Researcher: How does a nanobody grip a helical surface that mixes arginines and aspartates with small nonpolar patches and an adjoining loop? That is the problem posed by this phage tail assembly chaperone-like domain-containing protein.

The target sequence is MARYKTVATPDGQTNVEIVGDELAALEASEAAYEAGRVDRAMAVMRDQRNKKLAECDWWSCSDSPTMTDEQTTYRQALRDLPATVPTPPVDDIDAMENWPTWPDKP

The starting nanobody, numbered sequentially, is QVQLVESGGGLVQAGGSLRLSCAASGFTLSRYAMAWYRQAPGKEREWVAAIDSSGSTTRYADSVKGRFTISRDNAKNTVYLQMNSLKPEDTAVYYCNVEIEDSYGDFRYYWGQGTQVTVSA

A model of the two together, with the target as the first chain:
């Protein structure tokens, strides 16, 4: 599809159609960005997973009671999450709202 | 002191099979998920497969699904990648990877040095 860019001129701004090698480069950049949607969703989930682990890091402090089996299972499920989640359903808005399924904090 | 050492790569004809191993040391493998990545000449490193800490859940890139199998033997601190029906486009250096939580709650990525897989037509 036709693409346009805004360029500054002595008389203000104008739109110039992007063609040839510049269009090919733009299309390649757009395809690369689309290909990265899954990786970016995984990175966001990893950040959230790290925050959830930080919230319960005190469970393993030497002055704390021994972690329960439920606490241990929860932390392990968080560590495993990148390997257990389905591929982010980036093309399905409703499915993405429910991705991932987080383990229940005890 | 975390170390990952890949082995089992080599030259194989298309349609053939190889089994890669990743020997882990310096951490308790059974507490962490593991993954395989690969990097072909002139390309970005790409994810291939992942396995959770117990080995009960595996995930694969679409390009290898049905042909590759990731597995682990926690008693031997080792992760495997069985590669069947190999194609020339599978030619790459294969790396194993672990994400280990540090004392600040951040995960650090650790990589082996890789093992070369070359698939001839």
């Amino acid at each position: 599809m036709a693409r346009y860019k805004t360029v500054a001129t002595p008389d203000g701004q104008t739109n110039v159609e992007i063609v040839g090698d510049e269009l090919a480069a733009l299309e390649a950049s757009e395809a690369a960005y689309e290909a990265g949607r899954v990786d970016r969703a995984m990175a966001v989930m990893r950040d959230q997973r790290n925050k959830k682990l930080a919230e319960c890091d005190w469970w393993s402090c030497s002055d704390s009671p021994t972690m329960t089996d439920e606490q241990t299972t929860y932390r392990q499920a968080l560590r495993d999450l990148p390997a257990t989640v389905p591929t982010p359903p980036v093309d399905d808005i409703d499915a993405m709202e429910n991705w991932p399924t987080w383990p229940d904090k005890p | 002191q975390v170390q990952l050492v890949e082995s089992g790569g080599g030259l194989v004809q298309a349609g053939g099979s190889l089994r890669l191993s990743c020997a882990a040391s310096g951490f308790t493998l059974s507490r962490y998920a593991m993954a395989w990545y690969r990097q072909a000449p002139g390309k970005e490193r790409e994810w291939v497969a992942a396995i959770d800490s117990s080995g009960s859940t595996t995930r694969y890139a679409d390009s290898v699904k049905g042909r590759f199998t990731i597995s682990r033997d926690n008693a031997k601190n080792t992760v495997y990648l069985q590669m069947n029906s190999l194609k020339p486009e599978d030619t790459a250096v294969y790396y194993c990877n672990v994400e280990i939580e540090d004392s600040y709650g951040d995960f650090r990525y650790y990589w082996g040095q890789g093992t070369q897989v070359t698939v001839s037509a």

Modeller: It has to accommodate those charges while fitting the surface between them. All structures and binding effects here come from computation, not measurement.

Researcher: The first round makes S53H in the binder's CDR2. What happens?

Modeller: Predicted binding is about the same, so serine stays. Serine hydrogen-bonds to target Q76 and D80. Histidine keeps the side-chain and backbone bonds to D80 but packs against Q76, apparently an even trade.

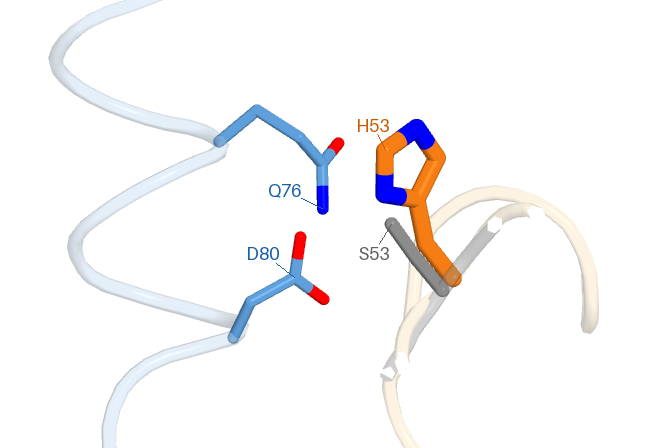
S53H beside target Q76 and D80, with the old side chain gray, the new one orange and target residues blue. Only one of the repeated predictions is pictured each time, with dashes for its possible hydrogen bonds; a bond that most other predictions lack is treated as absent in the text.

Researcher: And F107L in CDR3?

Modeller: Predicted binding is stronger, making this the best design so far. Phenylalanine lies against target R49, N50, L53 and R79, and leucine retains the first three. A smaller hydrophobic side chain may fit more comfortably there.

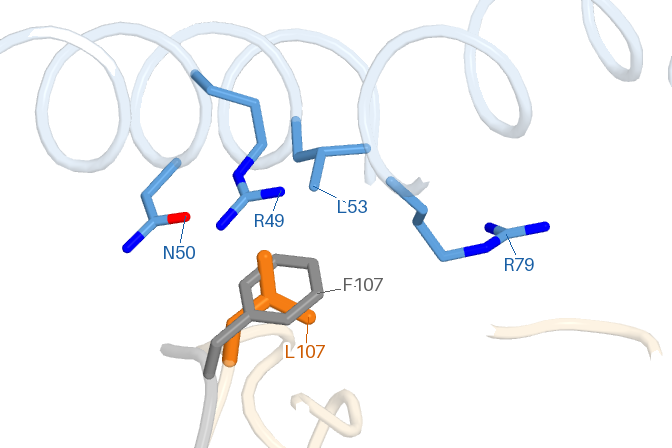
F107L with target R49, N50, L53 and R79.

Researcher: With leucine in place, what about S53I?

Modeller: It is far less likely to bind, by the model, and is dropped. No reliable pose emerges. Unlike serine or histidine, isoleucine has no side-chain hydrogen bond to offer target D80, which may explain the loss.

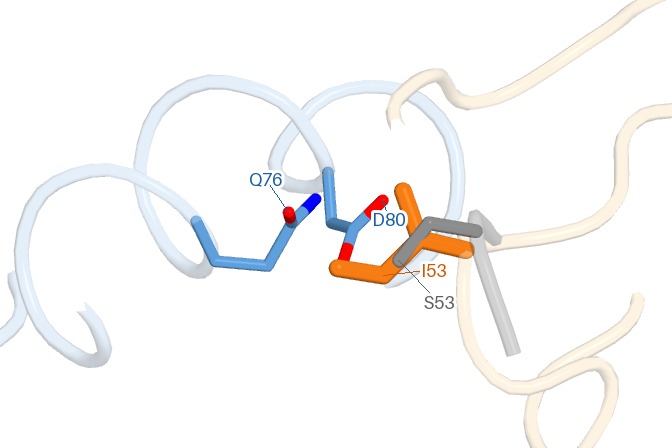
S53I laid onto the earlier pose, with target Q76 and D80.

Researcher: How does T57V in CDR2 fare?

Modeller: It is predicted to be harmless but no gain, so threonine stays. Both similarly shaped side chains rest on target T84, suggesting the hydroxyl is dispensable.

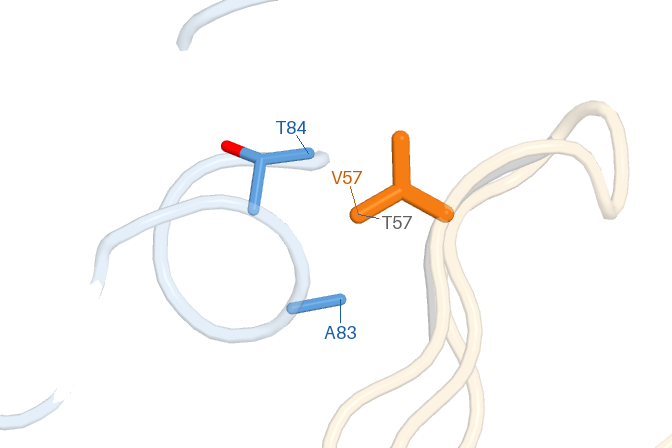
T57V with target A83 and T84.

Researcher: What does A33N do in CDR1?

Modeller: It is predicted to weaken binding and is discarded. Alanine only grazes target R79, D80 and A83, while asparagine bonds to the R79 backbone and packs on A83. Crowding or burying a polar amide may cost more than those contacts return.

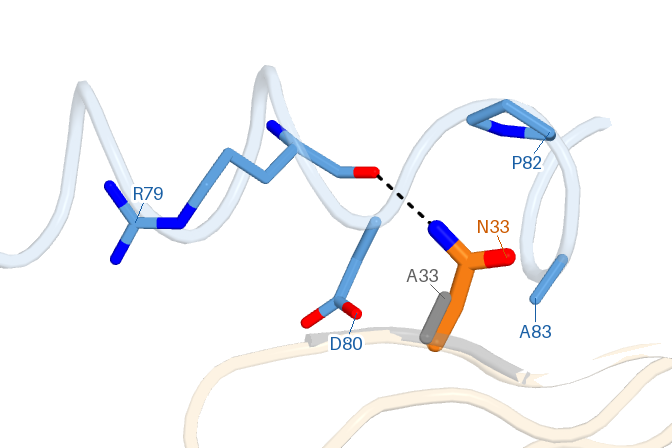
A33N with target R79, D80, P82 and A83.

Researcher: And Y104F in CDR3?

Modeller: Predicted binding hardly moves, and tyrosine remains. Either ring just brushes target D57, so the hydroxyl seems to contribute little.

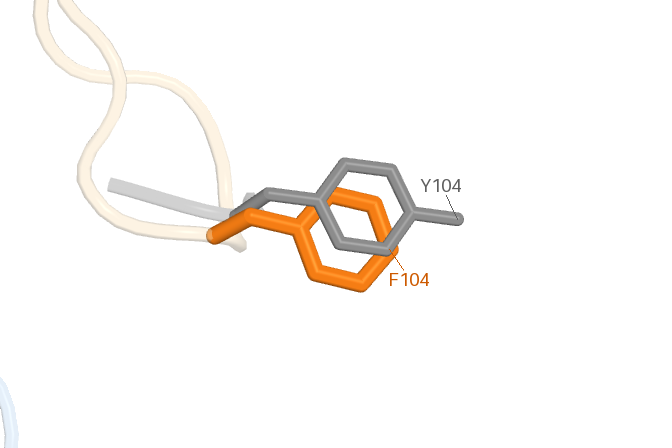
Y104F, with no target residue close enough to draw.

Researcher: The next round pairs R31G in CDR1 with E101S in CDR3. The result?

Modeller: Together they are predicted to destabilize the complex, and neither is kept. Glycine preserves the backbone bonds to target Q76 and R79 and removes a positive charge near R79. Serine escapes the like charge of target D57 but forfeits glutamate's salt bridges to R75 and R79. Lost bridges or a looser CDR1 could be responsible.

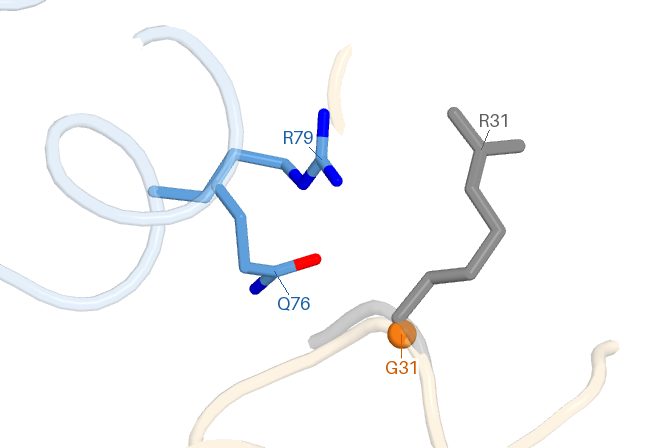
R31G with target Q76 and R79.

Researcher: What about R59T in CDR2?

Modeller: Predicted binding is much weaker, so arginine stays. It hydrogen-bonds to the backbone of target P82 and V85 and packs on A83. Threonine instead bonds to the A83 backbone and touches T84, probably too short to reproduce that hold on the loop.

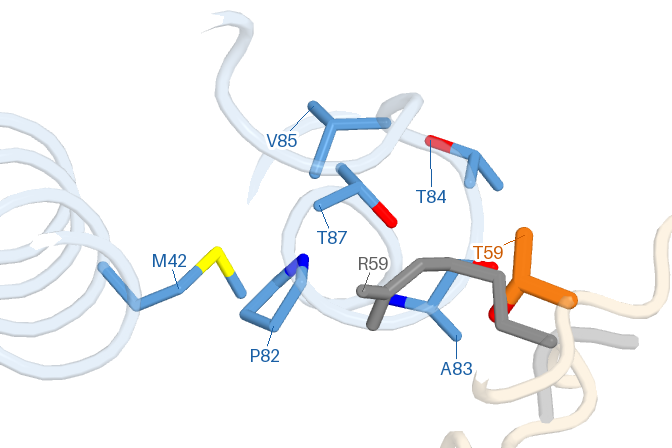
R59T with target M42, P82, A83, T84, V85 and T87.

Researcher: And I100V in CDR3?

Modeller: This is predicted to be helpful and joins F107L in the best design so far. Neither residue touches the target steadily. Binder E101 moves away from the like charge of target D57, but binder D106 approaches it, and binder E99 loses packing on target R46. The contacts offer no clear explanation.

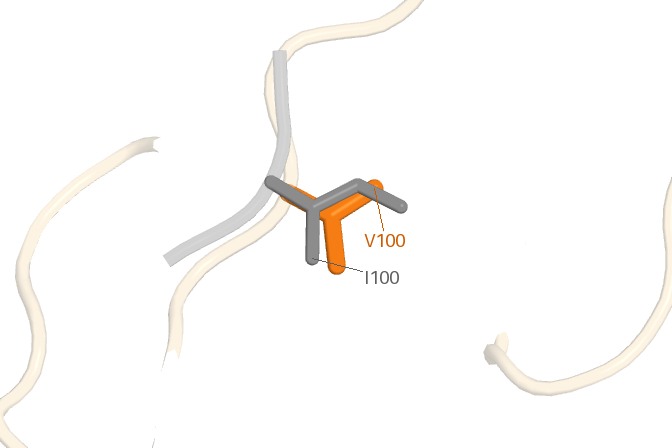
I100V, with no target residue close enough to draw.

Researcher: What does reversing a charge with R31D do?

Modeller: Predicted binding is essentially unchanged, and arginine is retained. Aspartate removes the like charge beside target R79, yet the backbone bonds to Q76 and R79 persist and seem to matter more.

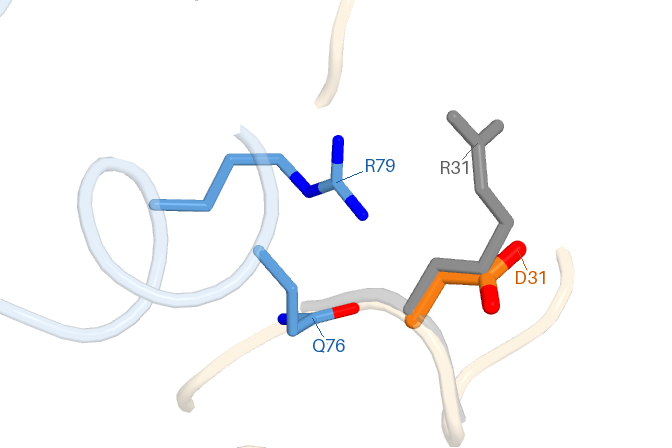
R31D with target Q76 and R79.

Researcher: Now S53H comes with Y109H in CDR3. How do they fare?

Modeller: The pair is predicted to strengthen binding, and both enter the best design so far. Binder H53 again packs on target Q76 and bonds to D80. H109 packs against target R46, where tyrosine made a hydrogen bond. Binder E99 regains packing on R46, while E101 loses its bridge to target R75. S53H was neutral earlier, which hints at Y109H, but that substitution is never tested alone.

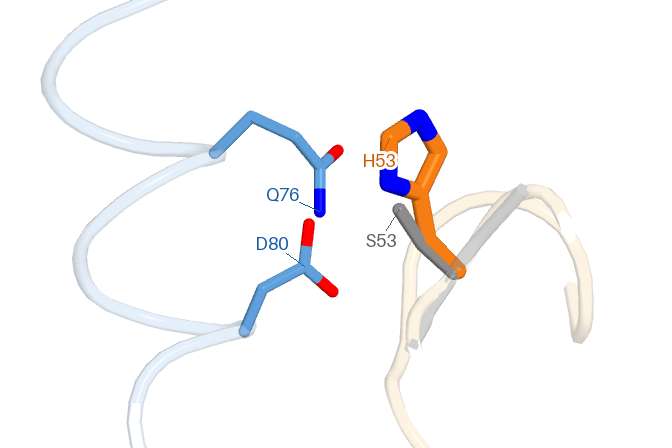
S53H with target Q76 and D80.

Researcher: What about D52S in CDR2?

Modeller: It leaves predicted binding about level and is not adopted. Serine still packs on target D80 without aspartate's like charge, so that repulsion appears to cost little.

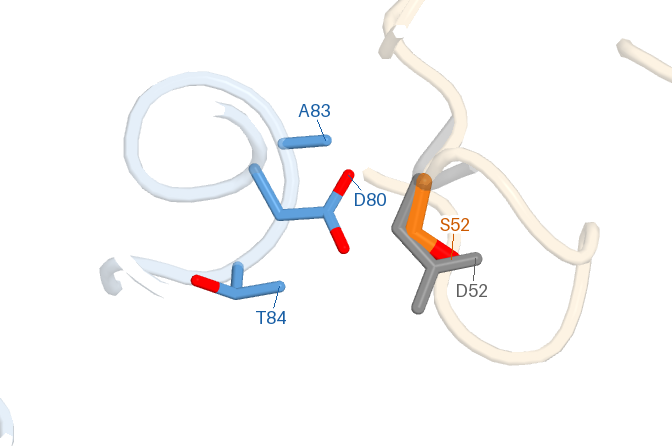
D52S with target D80, A83 and T84.

Researcher: And R59I together with E99W in CDR3?

Modeller: The pair is predicted to be very harmful and is rejected. The model cannot place the binder confidently. Isoleucine cannot make arginine's bonds to the target P82 and V85 backbone, and tryptophan cannot form glutamate's salt bridges to R46 and R49. Either loss could matter.

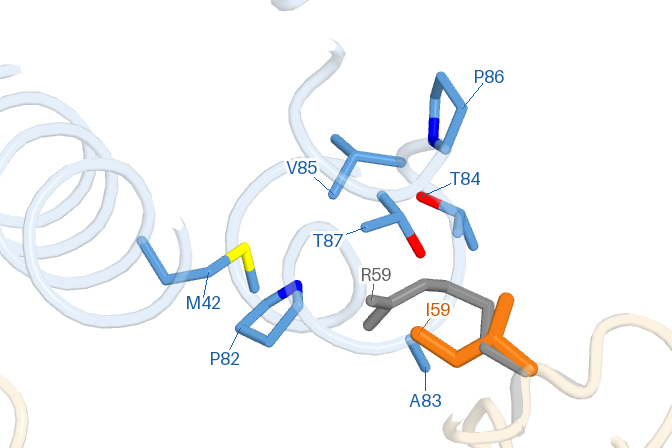
R59I laid onto the earlier pose, with target M42 and P82 through T87.

Researcher: What happens on reverting with L107F?

Modeller: Predicted binding is far weaker, so leucine stays. Leucine now packs on target R49, L53 and R79, and phenylalanine adds N50. Binder E101 regains its bridge to target R75 but again nears D57. As before, fit seems to count for more than extra contact.

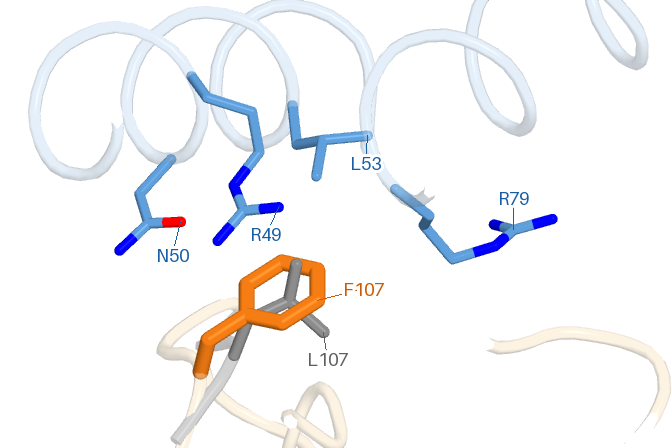
L107F with target R49, N50, L53 and R79.

Researcher: How about T57N?

Modeller: The model sees no real difference, and threonine remains. Asparagine rests on target T84 as threonine and valine do, suggesting polarity matters little here.

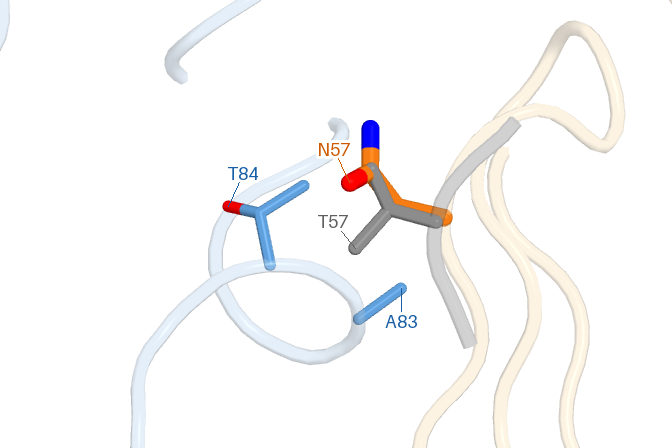
T57N with target A83 and T84.

Researcher: And R31Q?

Modeller: It is predicted to be neutral and is not kept. The backbone bonds to target Q76 and R79 survive again. Positive, negative and uncharged side chains all seem acceptable, though glycine is untested alone.

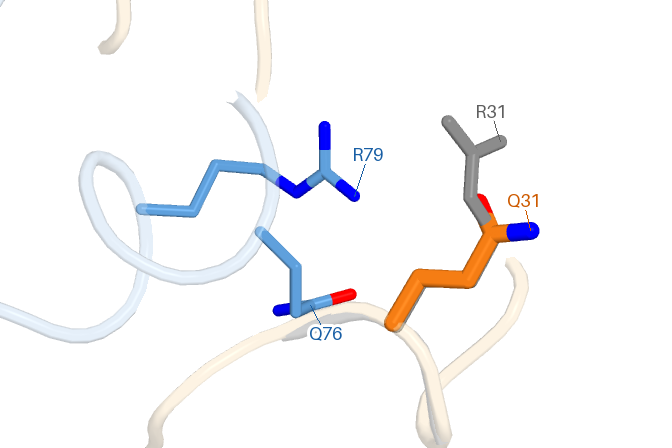
R31Q with target Q76 and R79.

Researcher: What does R59I do by itself?

Modeller: It is predicted to weaken binding severely and is dropped. Again there is no dependable pose. As with threonine, the likely cause is losing arginine's reach to the target P82 and V85 backbone. This alone could account for the earlier pair's result, leaving E99W's effect unknown.

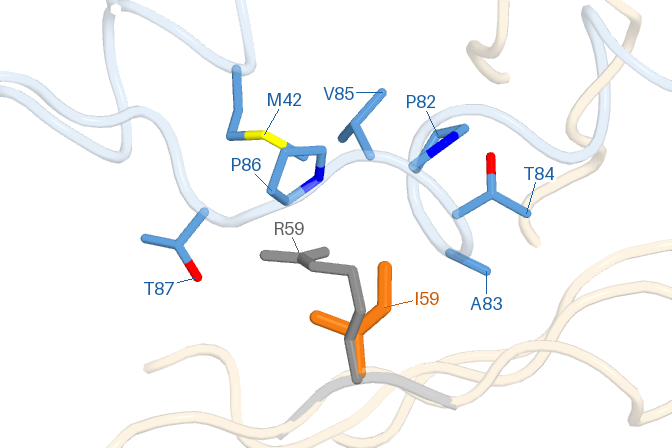
R59I laid onto the earlier pose, with target M42 and P82 through T87.

Researcher: Which design comes out best overall?

Modeller: The one carrying S53H, I100V, F107L and Y109H. Its predicted binding is far stronger than the start's, with a confidently modelled interface.

Its sequence is QVQLVESGGGLVQAGGSLRLSCAASGFTLSRYAMAWYRQAPGKEREWVAAIDHSGSTTRYADSVKGRFTISRDNAKNTVYLQMNSLKPEDTAVYYCNVEVEDSYGDLRHYWGQGTQVTVSA

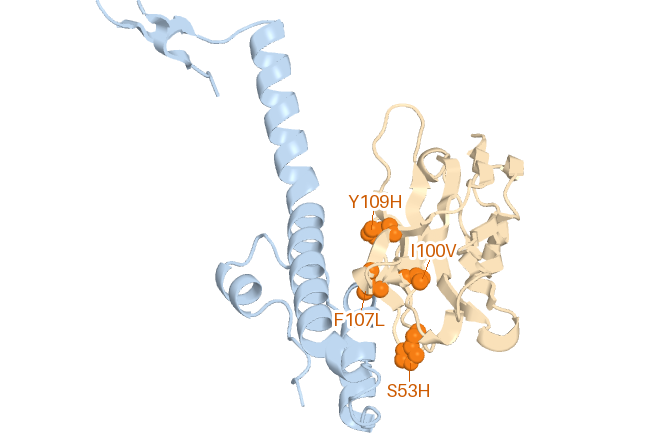
The final complex, target pale blue and binder pale orange, with side chains that differ from the start as orange spheres.

Researcher: So what does this target want from a binder?

Modeller: The predictions favor a long hydrogen-bond donor, arginine, at binder 59 for the target's loop backbone, and serine or histidine at 53 for target D80. They prefer leucine at 107 against target R49, L53 and R79, a small alanine at 33, and valine at 100 just off the interface. Binder E99 and H109 meet target R46, with E99 also bridging to R49, though neither contribution is isolated. Binder 31 contributes through its backbone, and 52, 57 and 104 tolerate the single substitutions tried. The predictions argue against threonine or isoleucine at 59, isoleucine at 53, phenylalanine at 107, asparagine at 33, and pairing R31G with E101S.